Researcher: A cysteine sits on a helix in this integrase site, with a short strand nearby. The binder is a nanobody, numbered sequentially along its chain.

The target is MSRDPSVIDVQAEIAHWQARHAQGNLGAGKFSELSPVVKMACDIYLQAPRSSDQERLRLFRDRLEHHFISSSTQSNYEQLATDCWQRLGTRNR

The starting nanobody is QWQLVESGGGLVQAGGSLRLSCTASGRGFIIKGDGWYRQTAGNEREWVAFIFAGGSTAYADSVKGRFTISRDNAKNTVYLQMNSLKPEDTAVYYCARMVFDPGTYKLYVYWGQGTPVTVSS

Backbone model:
């Protein structure tokens, strides 16, 4: 039986992570810088829902290659994407 | 609303090749890309390859270098060229179209009905 989602409500995912950010759980800075990361994580999850987090991270890094960011910022974005995939995977079980 | 129809599956010996086709018809939403997926009995469907609306491609590690995804926009058709086939590639292959509705802010996947591929040793 397939457990792949046919739909992701990106607004609901953004709202979830915005609440976590407001609680101080995603570090300093504005959520406006993190919401595009949440949307990108959703895109990649629907593209590759059965892939390992390592394979999805490769897809994530490929999409970031054309945007200069610090290595610490990239690491933070990668953790947020990984957390988003774990949440999406739990909701689809 | 999108309808997808796969074709090109069949029986082939290990080391052989097959070319799958997926013809899309319909309309609506912003197309993000198309992909191929496969499923074996008793297992969940796994991603194989994806081609983005802009033309870039991505592959699962298990098929890199052996499979190629391509698209002919004039025919609304996506292809999967499968070379150097192995018995572990045996599965039902499904194509899918991923779209985004900016009005509701939701991502959708439309699925085909599947085409079986059997690779004998």
């Amino acid at each position: 039986m397939s457990r792949d989602p046919s739909v992701i409500d990106v607004q609901a995912e953004i709202a979830h992570w915005q609440a976590r950010h407001a609680q101080g759980n995603l570090g300093a800075g504005k959520f406006s810088e993190l919401s595009p990361v949440v949307k990108m994580a959703c895109d990649i999850y629907l593209q590759a829902p059965r892939s390992s987090d390592q394979e999805r991270l490769r897809l994530f890094r490929d999409r970031l290659e054309h945007h200069f960011i610090s290595s610490s910022t990239q690491s933070n974005y990668e953790q947020l994407a990984t957390d988003c995939w774990q949440r999406l995977g739990t909701r689809n079980r | 609303q999108w309808q997808l129809v796969e074709s090109g599956g069949g029986l082939v010996q290990a080391g052989g090749s097959l070319r799958l086709s997926c013809t899309a018809s319909g309309r609506g939403f912003i197309i993000k890309g198309d992909g191929w997926y496969r499923q074996t009995a008793g297992n969940e469907r796994e991603w194989v390859a994806f081609i983005f609306a802009g033309g870039s491609t991505a592959y699962a590690d298990s098929v890199k270098g052996r499979f190629t995804i391509s698209r002919d926009n004039a025919k609304n058709t996506v292809y999967l060229q499968m070379n150097s086939l192995k018995p572990e590639d045996t599965a039902v292959y499904y194509c899918a179209r991923m779209v985004f509705d900016p009005g509701t802010y939701k991502l959708y996947v439309y699925w085909g009905q599947g085409t079986p591929v059997t690779v004998s040793s």

Modeller: All structures and effects here come from computation, not from experiment.

Researcher: What does F100M/K106N/L107D/Y108F do in CDR3?

Modeller: Binder F100 touches target K39, K106 touches target V7 and D9, and Y108 also meets V7. Binder L107 pairs backbones with target I8 and nestles among V10, C42, D43 and L46. Predicted binding is weaker, with no reliable pose. Burying a charge at 107 may be costly, but no edit is isolated.

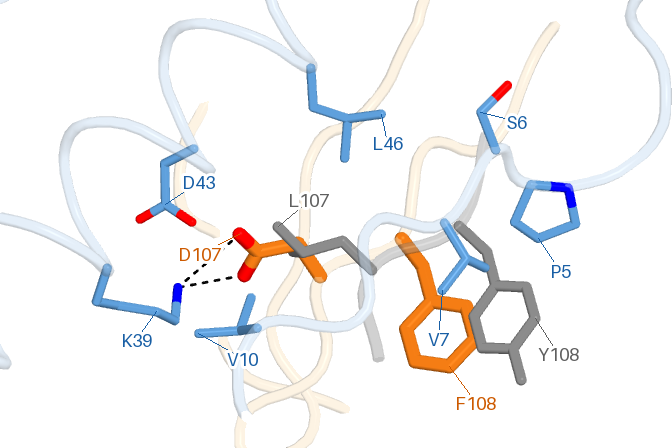
L107D and Y108F, with old side chains gray, new ones orange, and target residues including V7, V10 and L46 blue. The close-ups each come from a single predicted structure, whose polar contacts are dashed; only those that persist from model to model count as bonds in the text.

Researcher: And F100H, changing the ring against target K39?

Modeller: This mutant is a poorer predicted binder. Its placement is uncertain, so a preference for the more hydrophobic ring is only an inference.

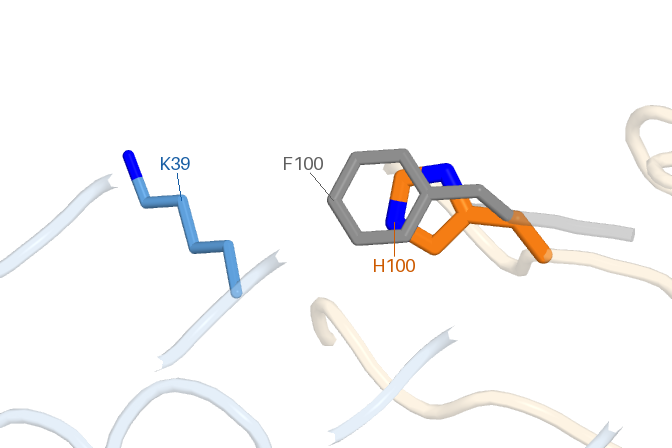
F100H beside target K39.

Researcher: What about V109D?

Modeller: Binder V109, in CDR3, pairs backbones with target S6 and leans on L46. The mutant is expected to be a weaker binder. No dependable pose emerges, but a carboxylate probably suits that leucine poorly.

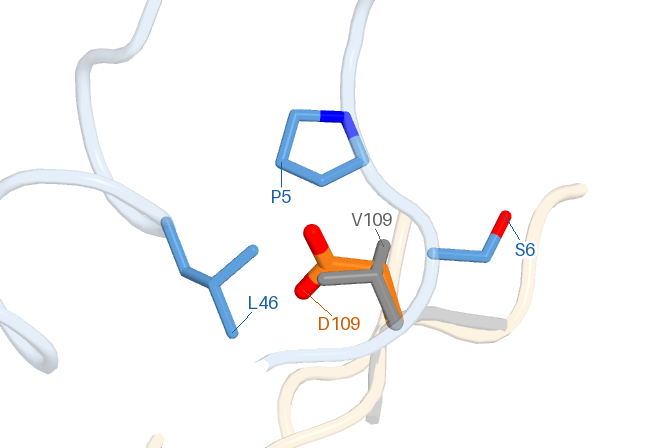
V109D laid onto the earlier pose, near target S6 and L46.

Researcher: How does K32R/F50H/F100S/Y108F fare?

Modeller: Binder K32, in CDR1, forms a salt bridge with target D43. F50 in CDR2, F100 and Y108 touch target Q47, K39 and V7, respectively. Predicted binding is weaker, and the pose is unresolved. Lost hydrophobic surface could contribute, though the edits cannot be separated.

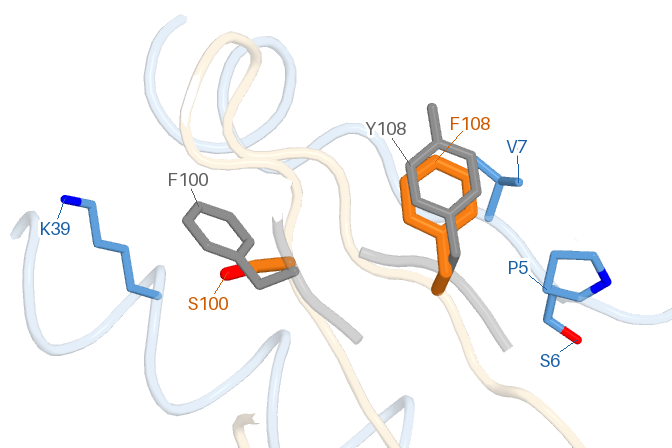
Y108F and F100S with target V7 and K39.

Researcher: What happens with F52T?

Modeller: Binder F52, in CDR2, rests against target R63. The mutant is a far better predicted binder and becomes the current lead. Threonine makes no consistent contact, and binder L107 loses target L46, so the contacts do not explain the gain. Perhaps a purely nonpolar ring fits this polar patch poorly.

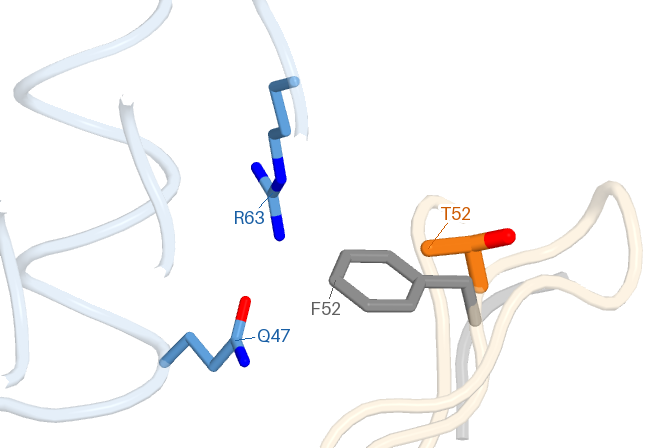
F52T near target Q47 and R63.

Researcher: And L107R?

Modeller: Binder L107 now touches target V10, C42 and D43, still pairing with I8. Predicted binding is far weaker, with no trustworthy pose. Arginine is probably too long and polar for this pocket, despite the nearby acid.

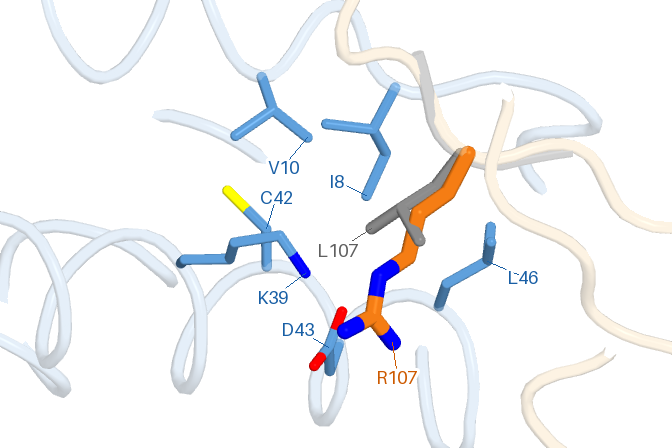
L107R laid onto the earlier pose, among target V10, C42 and D43.

Researcher: What about M98R/Y105D/K106R/V109T?

Modeller: In CDR3, M98 touches target D43 and L46, while Y105 pairs backbones with target V10 and covers V10 and Q11. Binder K106 meets target V7 and D9, and V109 meets target S6 and L46. The mutant is a far poorer predicted binder and cannot be placed reliably. New charges along a largely hydrophobic surface are a plausible cause.

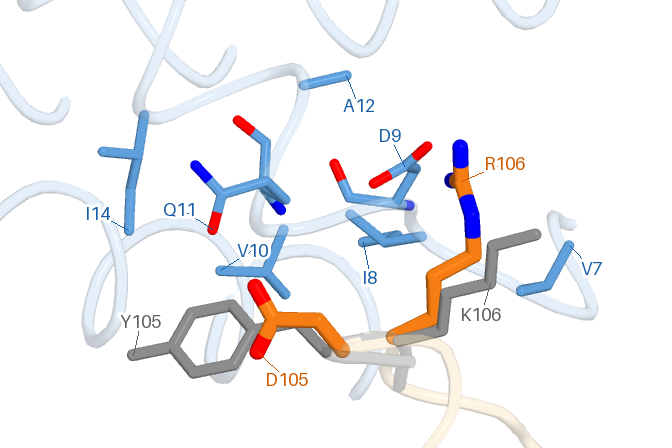
Y105D and K106R laid onto the earlier pose, along target V7, D9, V10 and Q11.

Researcher: And Y105D alone, replacing that ring over target V10 and Q11?

Modeller: Predicted binding is weaker. Aspartate keeps the backbone hydrogen bond and touches target Q11, but no longer packs against V10. The ring's coverage of that valine seems to add something beyond backbone pairing.

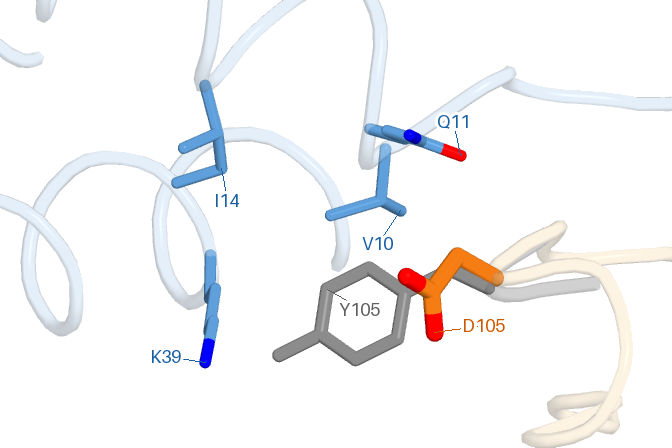
Y105D beside target V10 and Q11.

Researcher: What does L107F do where leucine meets target I8, V10, C42 and D43?

Modeller: It is expected to be a far weaker binder. The pose is uncertain, but the result suggests that this pocket selects for shape as well as hydrophobicity.

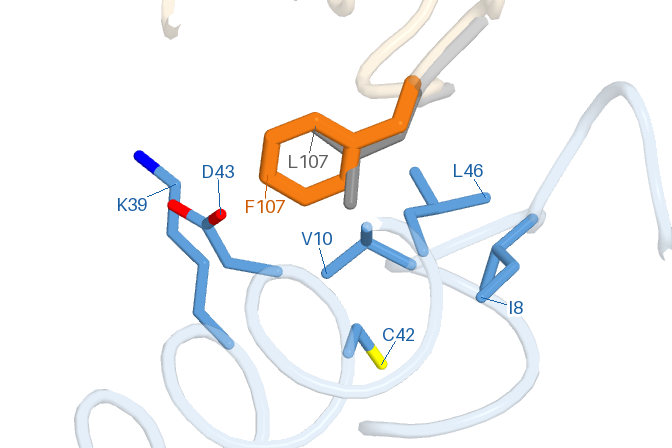
L107F among target V10, C42 and D43.

Researcher: How does F50L/T52Y/A58S/V109N fare?

Modeller: In CDR2, F50 touches target Q47, T52 has no lasting partner, and A58 grazes target Q47 and L59. Binder V109 meets target S6 and L46. Predicted binding is stronger, and this mutant becomes the current lead.

Binder L50 touches target Q47 and L59. Y52 hydrogen-bonds to target Q47 and lies against R63, while S58 hydrogen-bonds to target D62. N109 keeps valine's contacts and adds a hydrogen bond to the target's L46 backbone. Elsewhere, binder L107 trades target V10 for L46, and framework D61 no longer sits close to the like-charged target E55. The new hydroxyls plausibly suit this polar patch, but no single edit can take the credit.

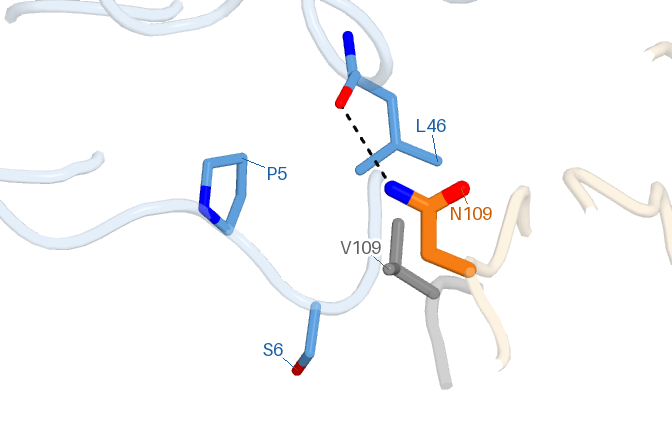
V109N beside target S6 and L46.

Researcher: What about K32L, at the salt bridge to target D43?

Modeller: The mutant is a poorer predicted binder. Leucine only brushes target K39 and D43, and CDR3 contacts shift, with binder Y105 losing a hydrogen bond to target K39. The missing charge pair is the likeliest cause.

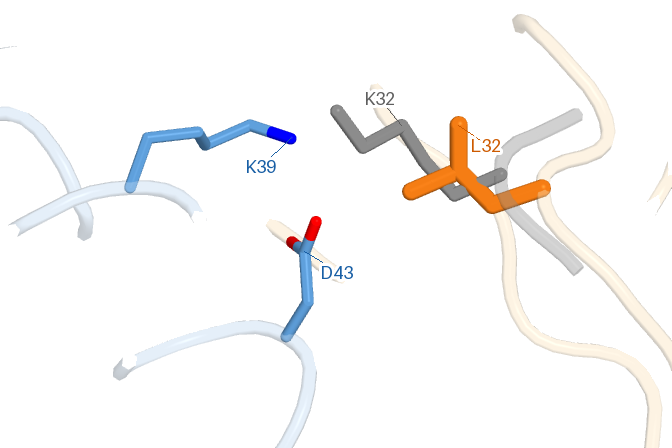
K32L near target K39 and D43.

Researcher: And N109L?

Modeller: Binder N109 hydrogen-bonds to the backbones of target S6 and L46 and rests on L46. The mutant is expected to be a stronger binder and becomes the current lead. Leucine gives up the bond to L46 but keeps the other contacts. Hydrophobic packing there seems worth more than that polar bond.

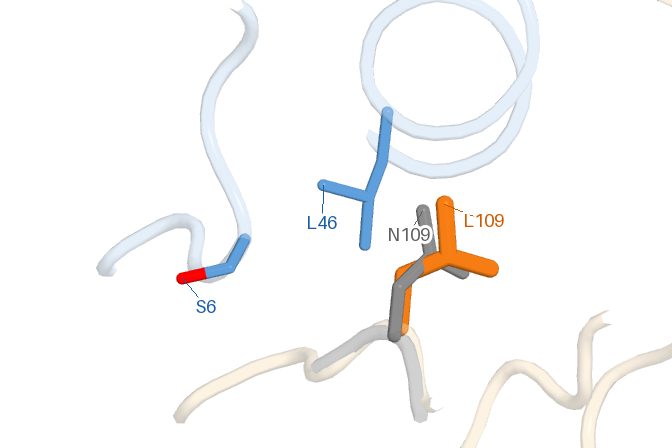
N109L beside target S6 and L46.

Researcher: What happens with S58E, where serine hydrogen-bonds to target D62?

Modeller: Predicted binding is weaker. Glutamate forms a salt bridge with target R63, hydrogen-bonds to Q47 and touches L59, so its new contacts do not explain the decline. The cost may lie in losing the D62 bond and disturbing neighbours: framework W47 shifts from target S51 and E55 to Q47 and A48, and binder L50 loses target L59.

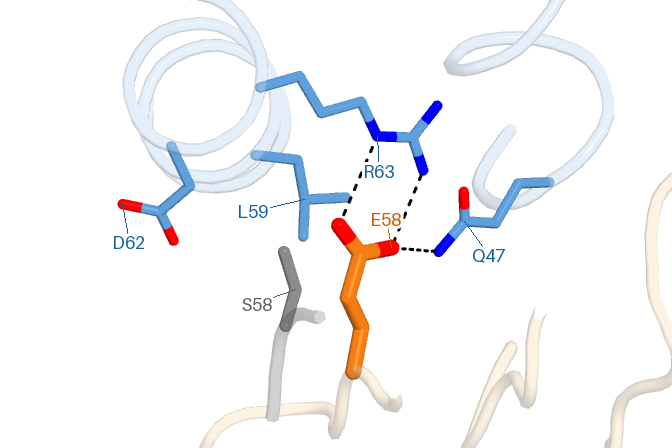
S58E among target Q47, L59, D62 and R63.

Researcher: How about Y52F/S58T/Y105D/L109V?

Modeller: Binder Y52, S58 and Y105 hydrogen-bond to target Q47, D62 and K39, respectively. Y105 also lies along target V10 and Q11, and L109 meets target S6 and L46. This is a far poorer predicted binder, with no settled pose. Y105D was unfavorable alone and probably contributes, although the other edits may too.

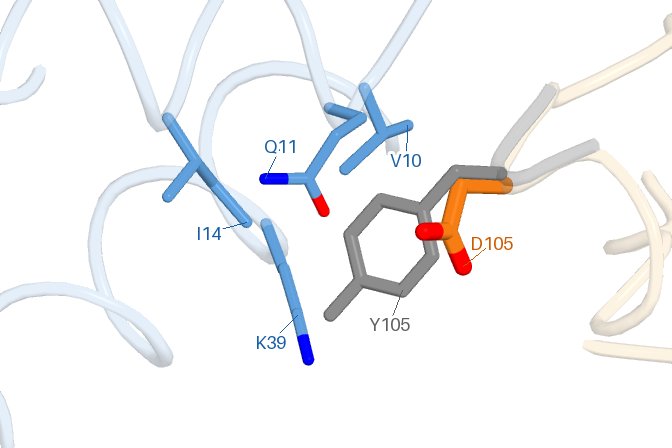
Y105D near target V10, Q11 and K39.

Researcher: And Y52V/S56F/S58N/L109E?

Modeller: In CDR2, Y52 touches target Q47 and R63, S56 skims R63, and S58 bonds to target D62. Binder L109 still meets target S6 and L46. Predicted binding is far weaker, and the geometry is uncertain. An acid at 109 echoes V109D, but the CDR2 edits could matter as much.

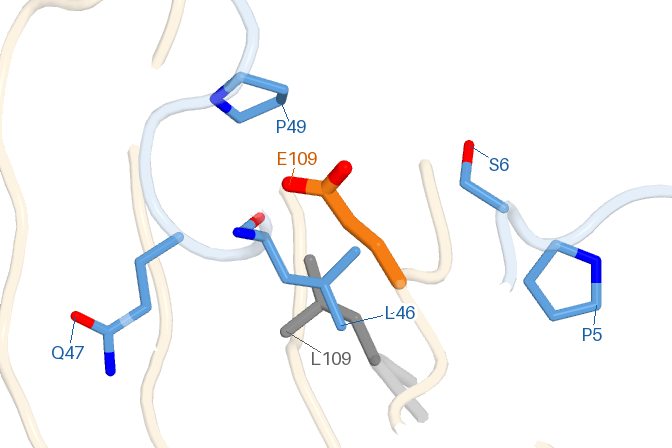
L109E near target S6, L46 and Q47.

Researcher: What does L107F do in the current lead?

Modeller: Here binder L107 pairs with target I8 and touches C42, D43 and L46. The mutant is expected to be a far weaker binder. The ring keeps the backbone bond and reaches target V10 and K39, but leaves L46. Binder K32 loses its salt bridge, and Y105 its hydrogen bond to target K39, suggesting that the larger side chain crowds its neighbours.

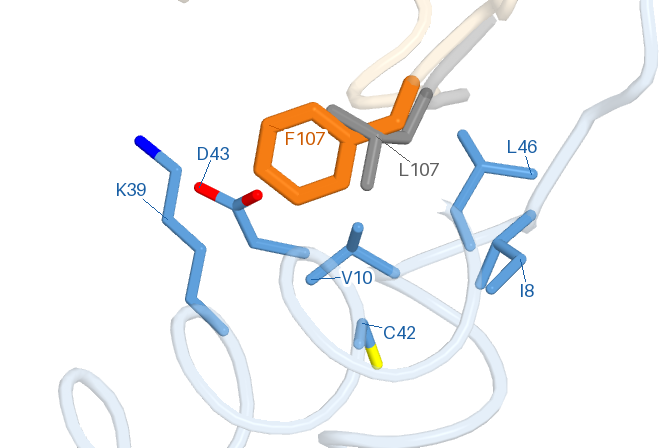
L107F among target V10, K39, C42 and D43.

Researcher: Which design ranks highest overall?

Modeller: The one carrying F50L/F52Y/A58S/V109L relative to the start. It is a far better predicted binder than the starting nanobody, with a confidently modelled interface.

Its sequence is QWQLVESGGGLVQAGGSLRLSCTASGRGFIIKGDGWYRQTAGNEREWVALIYAGGSTSYADSVKGRFTISRDNAKNTVYLQMNSLKPEDTAVYYCARMVFDPGTYKLYLYWGQGTPVTVSS

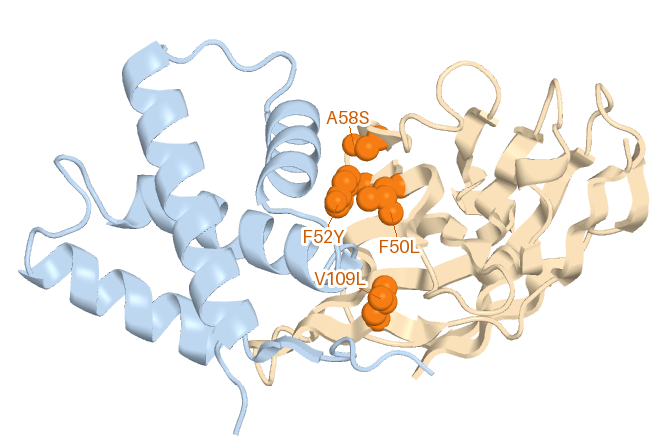
The final complex, with the target pale blue, the binder pale orange, and side chains differing from the start as orange spheres.

Researcher: What does this target want from a binder?

Modeller: The predictions favor a CDR3 whose backbone pairs with target S6, I8 and V10 through binder positions 109, 107 and 105. They prefer leucine at 109 against target L46, leucine at 107 beside target C42, and tyrosine at 105 over target V10. Binder F100 adds packing, and K32 supplies a positive partner for target D43.

In CDR2, the favored combination is leucine at 50, tyrosine at 52 and serine at 58, facing target Q47, L59, D62 and R63, although their individual shares are unknown. The predictions argue against acids at binder positions 58, 105 and 109, phenylalanine at 52, and charge or an aromatic ring at 107.